# Editing a minibinder against human Hikeshi

Hikeshi is a human protein that carries Hsp70 into the nucleus during heat stress. The site considered here combines loops and strands, with both hydrophobic and acidic side chains.

Target sequence: MFGCLVAGRLVQTAAQQVAEDKFVFDLPDYESINHVVVFMLGTIPFPEGMGGSVYFSYPDSNGMPVWQLLGFVTNGKPSAIFKISGLKSGEGSQHPFGAMNIVRTPSVAQIGISVELLDSMAQQTPVGNAAVSSVDSFTQFTQKMLDNFYNFASSFAVSQAQMTPSPSEMFIPANVVLKWYENFQRRLAQNPLFW

Starting binder, 97 residues: SDRERLILLAKWAAFLLRKALRLARQGNTEEAKELIEKAILYLRRIEKLATTPEEEEIVEQAIEAAQEALQLLEQGKPDEVEEILQEAIELLEELIQ

Structure prediction before any mutation:
Amino acid sequence: MFGCLVAGRLVQTAAQQVAEDKFVFDLPDYESINHVVVFMLGTIPFPEGMGGSVYFSYPDSNGMPVWQLLGFVTNGKPSAIFKISGLKSGEGSQHPFGAMNIVRTPSVAQIGISVELLDSMAQQTPVGNAAVSSVDSFTQFTQKMLDNFYNFASSFAVSQAQMTPSPSEMFIPANVVLKWYENFQRRLAQNPLFW
Amino acid sequence: SDRERLILLAKWAAFLLRKALRLARQGNTEEAKELIEKAILYLRRIEKLATTPEEEEIVEQAIEAAQEALQLLEQGKPDEVEEILQEAIELLEELIQ
């Protein structure tokens, strides 16, 4: 359903589902990460009137998770870039991931996605430093990130004749990635603020 | 493919029905009805994508169960909704397999 991308790393597409409406990606060595891209896989949208609240969680000095609201992904904004470099010592946000106290190693953070009603999401306030600050800067960053993502993911694409499928493995066809990339570029060129 | 889209829609419909079941248990009847109505819209889309008699029968039964749950909530009978919503969810899980 969702993808998570960090520059210079393999894209993650196998979120851990921790509840019917909650999904998590692990981010090892998160202290070296400055930005994270969260996006929707495939062409089928959120249910009408719903979207995803995106959270960043890191372990505090005691190994306890601190959750921070980064922002949102919706049918109108199916991908988003979040700056996390300034959040690694920030204050926590109110969050829906419950009282599951998972003590983690100090070097592993998480991205959490909570599927929620748009009306509920409108009442939430992201942490102030998570968004990319200017349209021109954000557009240029987004283009470079998307180019990097496409080039990186394409290097792992295989033809159907070369695939060795396992029943437990899922694949992203390279053309789906390309179609998403081309559509996102077109929308950015038409309206840099469509997100 | 149509099968991949059907599975994704079925996963979203099941998500909506599970959330509606939780809301009904909490007494949030109007919110539960709203989610069931949305789930029925997804079930109608699945119905258009179904290509086998088995898929058609499963989605038809899921629609009937969701509609019955909606009627029970409208009649002020939220205690009777749990089994019917669970049946609809199980039908969708069978469809996903």
């Amino acid at each position: 359903m969702f993808g998570c991308l960090v520059a210079g790393r393999l894209v993650q597409t196998a979120a851990q589902q921790v509840a019917e409406d909650k999904f998590v990606f692990d981010l090892p060595d998160y202290e070296s990460i400055n930005h994270v891209v969260v996006f929707m896989l495939g062409t089928i949208p959120f249910p009408e009137g719903m979207g995803g609240s995106v959270y960043f969680s890191y372990p505090d000095s005691n190994g306890m998770p601190v959750w921070q609201l980064l922002g949102f992904v919706t049918n109108g904004k199916p991908s988003a870039i979040f700056k996390i470099s300034g959040l690694k010592s920030g204050e926590g946000s109110q969050h829906p991931f419950g009282a599951m106290n998972i003590v983690r190693t100090p070097s592993v953070a998480q991205i959490g996605i909570s599927v929620e009603l748009l009306d509920s999401m409108a009442q939430q306030t992201p942490v102030g430093n998570a968004a990319v600050s200017s349209v021109d800067s954000f557009t240029q960053f987004t283009q470079k990130m998307l180019d990097n993502f496409y080039n990186f993911a394409s290097s792992f694409a295989v033809s159907q004749a070369q695939m060795t499928p396992s029943p437990s493995e899922m694949f992203i066809p390279a053309n789906v990635v390309l179609k998403w990339y081309e559509n996102f570029q077109r929308r950015l060129a038409q309206n840099p603020l469509f997100w | 493919s149509d099968r991949e889209r059907l599975i994704l829609l079925a996963k979203w419909a099941a998500f909506l029905l599970r959330k509606a079941l939780r809301l009904a248990r909490q007494g949030n009847t109007e919110e539960a009805k709203e989610l069931i109505e949305k789930a029925i819209l997804y079930l109608r889309r699945i119905e258009k994508l179904a290509t086998t008699p088995e898929e058609e029968e499963i989605v038809e039964q899921a629609i009937e169960a969701a509609q019955e749950a909606l009627q029970l909530l409208e009649q002020g009978k939220p205690d009777e909704v749990e089994e019917i919503l669970q049946e609809a969810i199980e039908l969708l899980e069978e469809l996903i397999q």

Every structure and outcome below was computed, and none was measured. Each round edited the best design so far, which I call the template. Edits always refer to binder residues.

## Round 1: p.Leu8Phe and p.Phe15Ile

Both edits fell in helix 1, where Leu8 and Phe15 had no assignable contacts because the starting binder could not be placed reliably. The variant was predicted merely to match the template as a binder. It also lacked a dependable pose and was dropped.

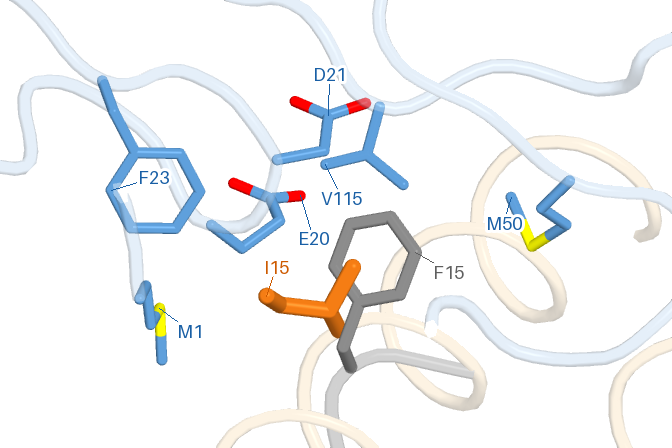
The p.Phe15Ile edit (old side chain gray, new orange) with target Met1, Glu20, Asp21, Phe23, Met50 and Val115 (blue). Only one of the repeated predictions is pictured each time, with dashes for its possible hydrogen bonds; only those that persist from model to model count as bonds in the text.

## Round 2: p.Leu9Ala and p.Phe15Ile

This pair shrank Leu9 and Phe15, neither of which had defined partners. The variant was predicted to bind better and became the template. In the pose that emerged, binder Ile15 rested against target Met1, Asp21 and Phe23, while binder Ala9 grazed target Ile44. Less bulk may have let helix 1 settle, though either edit could have been responsible.

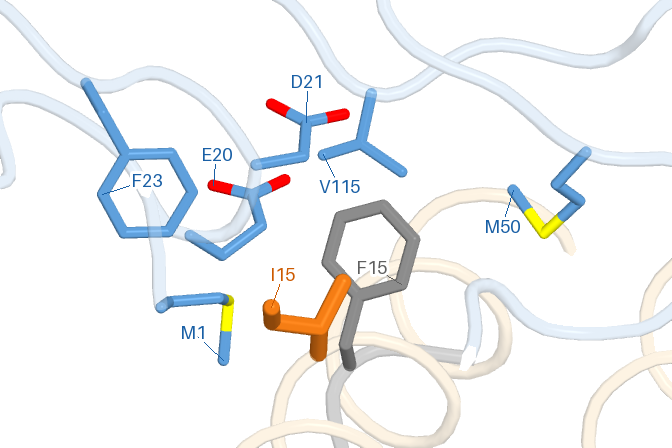
The p.Phe15Ile edit with target Met1, Glu20, Asp21, Phe23, Met50 and Val115.

## Round 3: p.Ala9Leu and p.Ile15Leu

Leucines replaced Ala9, beside target Ile44, and Ile15, against target Met1, Asp21 and Phe23. With both introduced, predicted affinity fell, so the template stayed. The binder again had no reliable placement. Leucine and isoleucine are equal in size, so branching may have mattered at position 15.

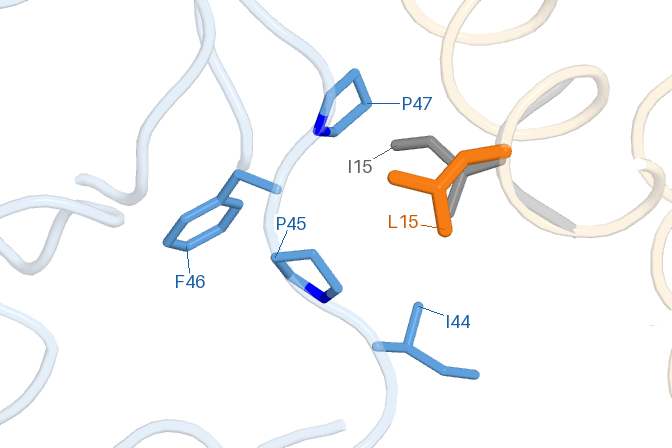
The p.Ile15Leu edit, old binder overlaid on the new pose, with target Ile44, Pro45, Phe46 and Pro47.

## Round 4: p.Ala9Leu and p.Gln86Arg

Binder Ala9 grazed target Ile44, and Gln86 in helix 4 had no lasting contact. Against the template, the variant bound tighter in the model and was kept. Binder Leu9 packed properly against target Ile44, a plausible gain, while Arg86 found no partner. Since Leu9 was tolerated, Ile15 looked like the useful edit in round 2.

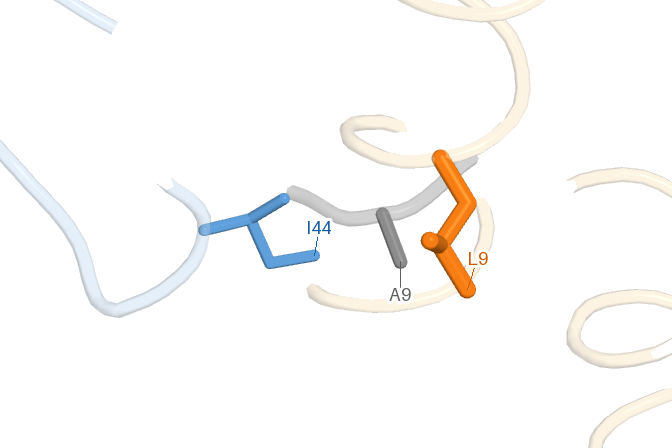
The p.Ala9Leu edit with target Ile44.

## Round 5: p.Lys19Met and p.Lys38Gln

Lys19 in helix 1 salt-bridged target Asp21, touched Met50 and hydrogen-bonded to the Val115 backbone. Binder Lys38 in helix 2 bonded to the target's Glu48 backbone. With these edits, binding was expected to stay about the same, and neither was kept. Gln38 preserved its bond, while Met19 lay against target Met50 and Leu117, perhaps trading polar bonds for comparable hydrophobic packing.

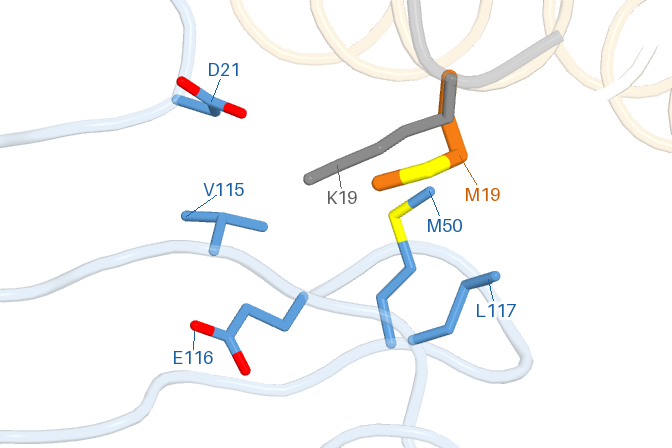
The p.Lys19Met edit with target Asp21, Met50, Val115, Glu116 and Leu117.

## Round 6: p.Trp12Val and p.Leu16Tyr

Trp12 in helix 1 contacted target Met1, Val115 and the Ile44–Pro47 loop, also hydrogen-bonding to that loop's backbone. Binder Leu16 touched target Pro47. The template was predicted to remain by far the better binder. No trustworthy pose survived. Valine offers neither tryptophan's broad ring nor its side-chain NH, although crowding by tyrosine could also have contributed.

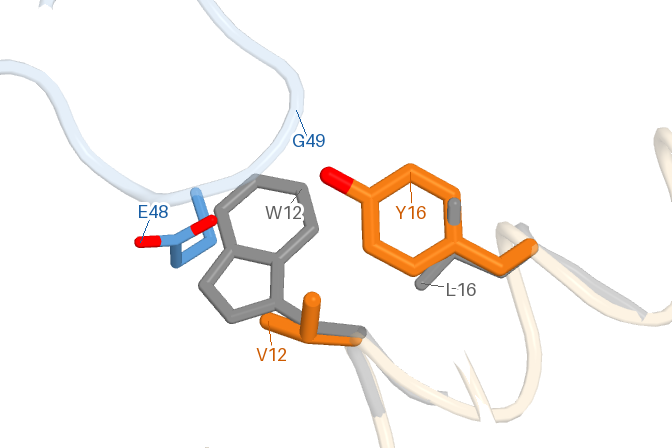
The p.Trp12Val and p.Leu16Tyr edits, old binder overlaid on the new pose, with target Glu48 and Gly49.

## Round 7: p.Gln26Leu and p.Arg86Gln

Neither Gln26 in helix 1 nor Arg86 in helix 4 consistently reached the target. The variant was predicted to bind about as well and was set aside. The replacements made no steady contact either, which probably explained the tie.

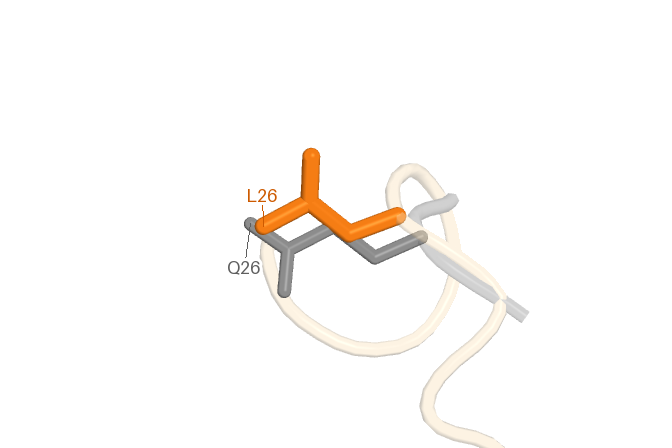
The p.Gln26Leu edit, with no target residue near enough to draw.

## Round 8: p.Leu16Met and p.Arg86Gln

Binder Leu16 leaned on target Pro47, while Arg86 had no partner. With both edited, computed affinity rose, giving a new template. Met16 still touched target Pro47, so the contacts did not explain the gain. Round 7 hinted that position 86 mattered little, leaving a better fit by flexible methionine as one possibility.

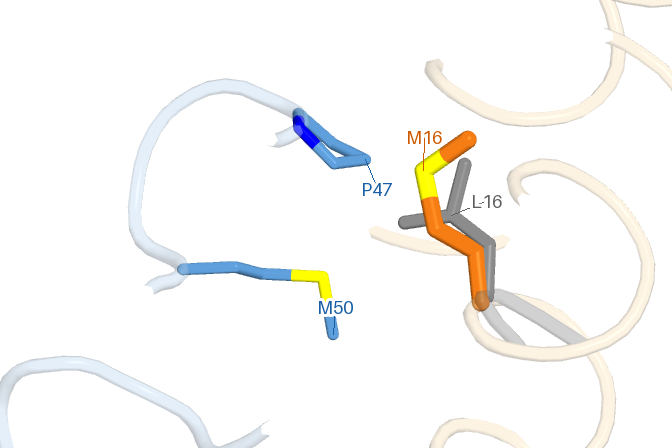
The p.Leu16Met edit with target Pro47 and Met50.

## Round 9: p.Ile15Met and p.Met16Leu

Binder Ile15 now sat against target Glu20, Asp21 and Val115, and binder Met16 against target Pro47. Compared with the template, the variant was predicted to bind far more weakly. It could not be placed with confidence. Earlier templates had tolerated Leu16, so suspicion fell on losing the compact, beta-branched Ile15.

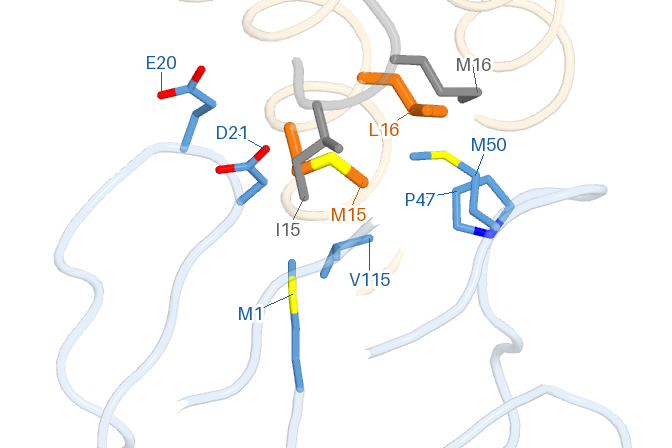
The p.Ile15Met and p.Met16Leu edits with target Met1, Glu20, Asp21, Pro47, Met50 and Val115.

## Round 10: p.Arg18His and p.Lys38Arg

Arg18 in helix 1 salt-bridged target Glu20, and Lys38 bonded to the target's Glu48 backbone. The edits were predicted to improve binding and were carried forward. His18 packed against target Glu20, and Arg38 retained the backbone bond. Binder Ile15 also gained target Phe23, and binder Lys19 paired with target Glu116, suggesting a better-seated helix.

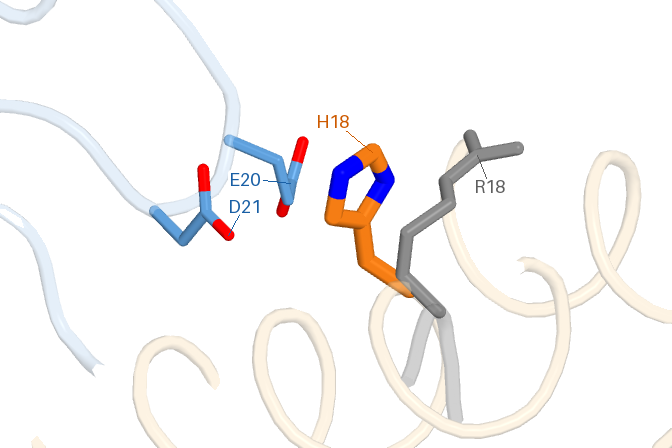
The p.Arg18His edit with target Glu20 and Asp21.

## Round 11: p.His18Arg, p.Arg22Gln and p.Arg38Lys

His18 touched target Glu20, Arg22 in helix 1 lay near the like-charged target Lys22, and Arg38 bonded to target Glu48. The template remained the better binder in the prediction. Arg18 regained its salt bridge, but Gln22 had no partner, Lys38 only brushed target Glu48, and the contacts gained with target Phe23 and Glu116 disappeared. Those losses may have outweighed any relief from repulsion.

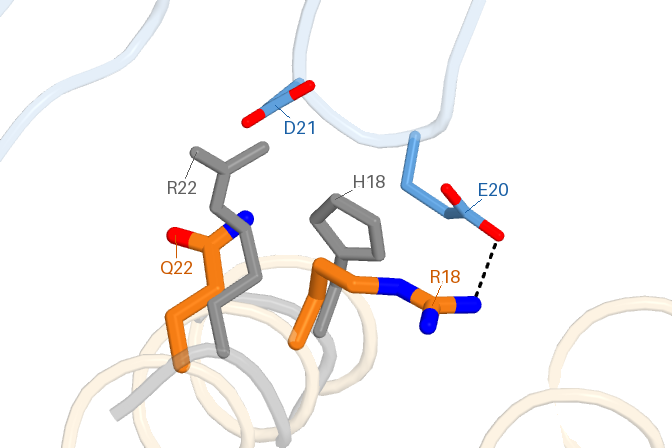
The p.His18Arg and p.Arg22Gln edits with target Glu20 and Asp21.

## Round 12: p.His18Arg, p.Glu31Arg and p.Glu34Tyr

His18 rested on target Glu20, while Glu31 and Glu34 in helix 2 had no stable partners. The variant was predicted to bind worse and was discarded. Arg18 and Arg31 salt-bridged target Glu20 and Asp119 respectively, and Tyr34 skimmed target Glu48. Lost contacts with target Phe23, Glu116 and the Glu48 backbone possibly cost more than these added.

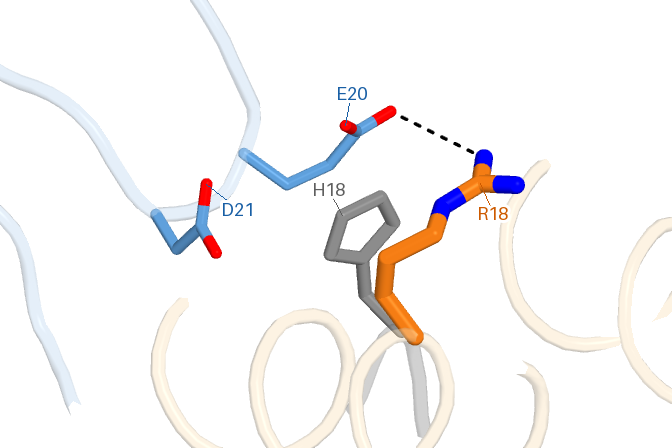
The p.His18Arg edit with target Glu20 and Asp21.

## Round 13: p.Leu8Ile, p.Glu31Arg and p.Leu41Glu

Leu8 lay against target Gly42 and Ile44, while binder Glu31 and Leu41 in helix 2 made no regular contact. With all three edited, modelled affinity rose, and the variant became the template. Ile8 touched target Met1 and Ile44, Arg31 paired with target Asp119, and Glu41 stayed unengaged. Binder Arg38 added a salt bridge to target Glu48. Packing and charge pairing may both have helped, but no edit was isolated.

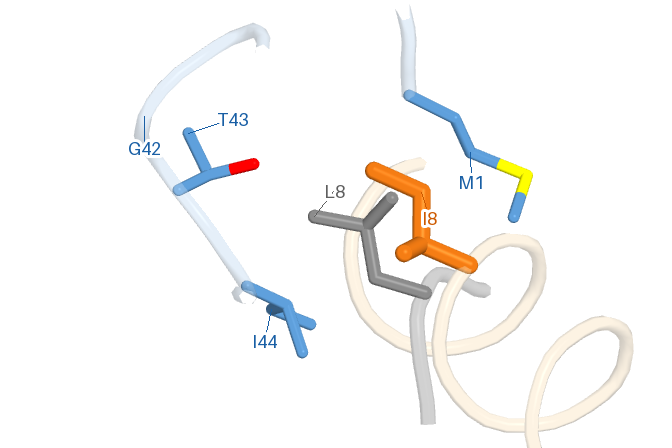
The p.Leu8Ile edit with target Met1, Gly42, Thr43 and Ile44.

## Round 14: p.Tyr42Trp

Tyr42 in helix 2 sat against target Pro47. Variant and template were predicted to bind about equally, so tyrosine stayed. Trp42 covered target Ile44, Phe46 and Pro47, but binder Trp12 lost its hydrogen bonds to that loop, perhaps cancelling the benefit.

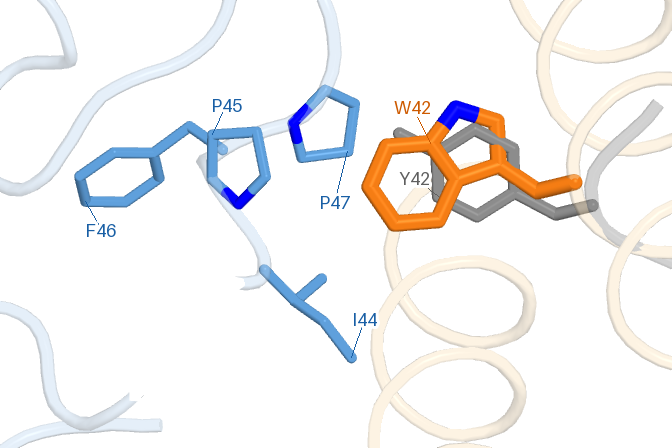
The p.Tyr42Trp edit with target Ile44, Pro45, Phe46 and Pro47.

## Round 15: p.His18Arg

Only His18, packed against target Glu20, was changed. Binding was predicted to weaken, and histidine was retained. Arg18 salt-bridged target Glu20, while binder Lys19 lost its pairing with target Glu116. This isolated the preference for histidine, whose compact ring may fit here better than a long charged chain.

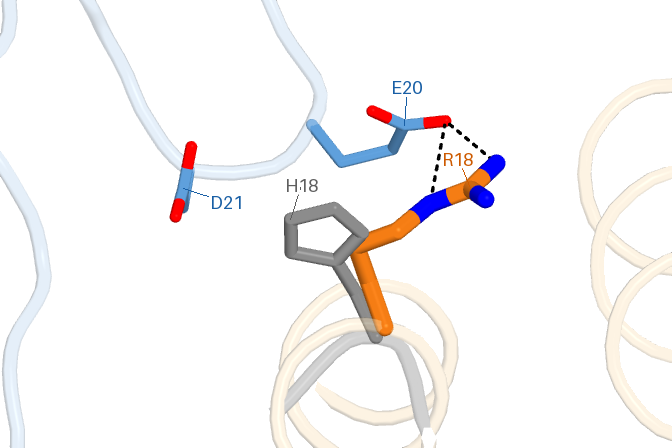
The p.His18Arg edit with target Glu20 and Asp21.

## Round 16: p.His18Arg, p.Glu34Tyr and p.Arg38Met

His18 touched target Glu20, Glu34 was unengaged, and Arg38 held target Glu48 by both backbone and side chain. The template was predicted to stay the stronger binder. Arg18 paired with target Glu20 and Tyr34 hydrogen-bonded to target Glu48, but Met38 offered only packing, against target Pro47 and Glu48. Arg18 alone could have explained the decline.

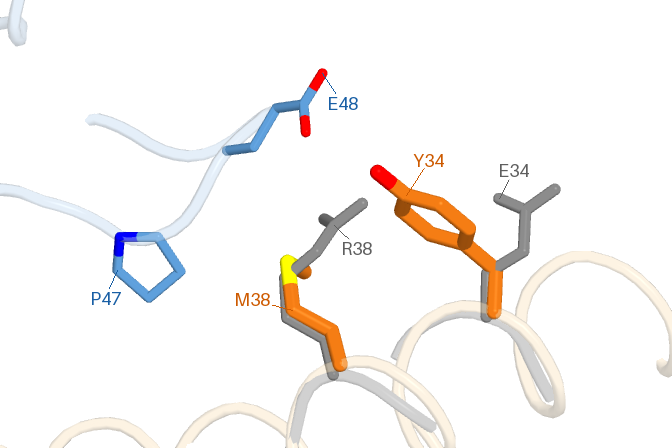
The p.Arg38Met and p.Glu34Tyr edits with target Pro47 and Glu48.

## Round 17: p.Glu34Tyr and p.Glu93Lys

Glu34 had no partner, and Glu93 in helix 4 sat near the similarly negative target Glu20. With both replaced, predicted affinity held roughly steady, leaving the template unchanged. Lys93 salt-bridged target Glu20 and Tyr34 brushed target Glu48, but binder Arg38 lost its salt bridge there, possibly an even trade.

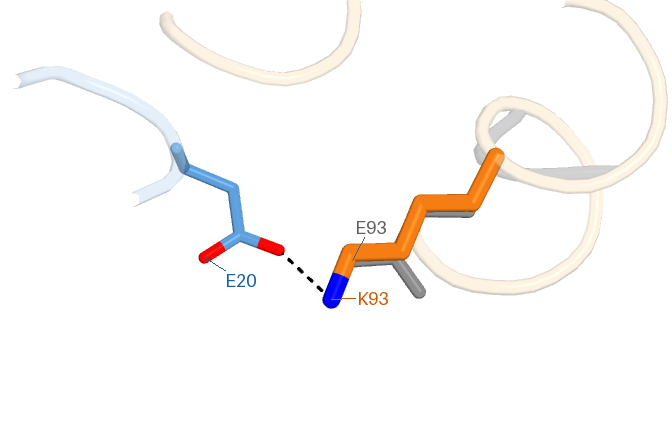
The p.Glu93Lys edit with target Glu20.

## Round 18: p.Glu34Tyr

The unengaged Glu34 was edited alone. Against the template, the variant's predicted binding was probably weaker, and it was not kept. Tyr34 scarcely reached target Glu48. Binder Met16 gained target Met50, but binder Ile8 and Lys19 lost target Met1 and Met50 respectively, perhaps a net loss of packing.

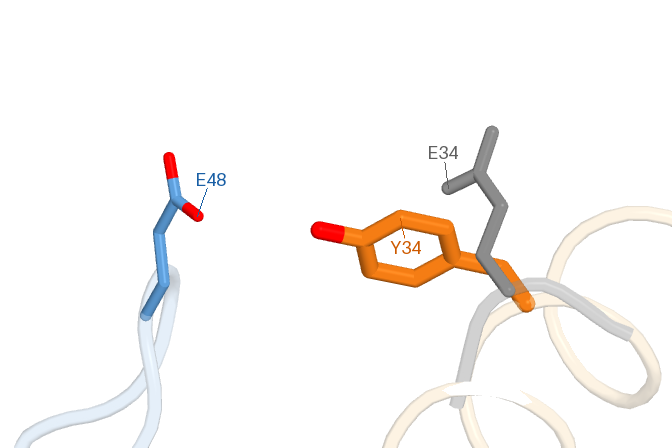
The p.Glu34Tyr edit with target Glu48.

## The resulting design

The best design came from round 13 and was predicted to bind far better than the start, with a confidently modelled interface. It carried p.Leu8Ile, p.Phe15Ile, p.Leu16Met, p.Arg18His, p.Glu31Arg, p.Lys38Arg and p.Leu41Glu.

Final sequence: SDRERLIILAKWAAIMLHKALRLARQGNTERAKELIERAIEYLRRIEKLATTPEEEEIVEQAIEAAQEALQLLEQGKPDEVEEILQEAIELLEELIQ

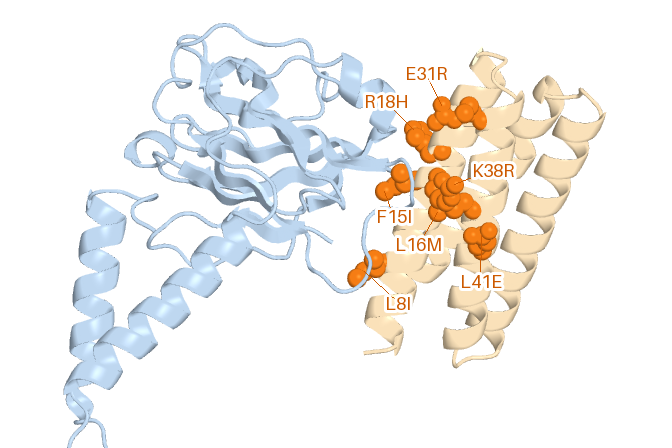
The final complex, with the target pale blue, the binder pale orange and side chains differing from the start as orange spheres.

## What Hikeshi wants from a binder

The predictions favored a closely fitted hydrophobic face on helix 1. Binder Trp12 supplied a large ring and hydrogen bonds at the target's Ile44–Pro47 loop, flanked by binder Ile8, Leu9, Met16 and, from helix 2, Tyr42. At binder position 15, only isoleucine appeared in confidently placed designs.

Around that core, the favored design set binder Lys19 against target Asp21 and Glu116, binder Arg31 against target Asp119, and binder Arg38 against target Glu48, although neutral residues at 19 and 38 had tied with lysines. Beside target Glu20, the predictions preferred histidine to arginine at binder position 18, so an extra salt bridge was no guarantee of improvement.

They argued against replacing binder Ile15, against combining Val12 with Tyr16 and, less firmly, against Phe8 or Tyr34.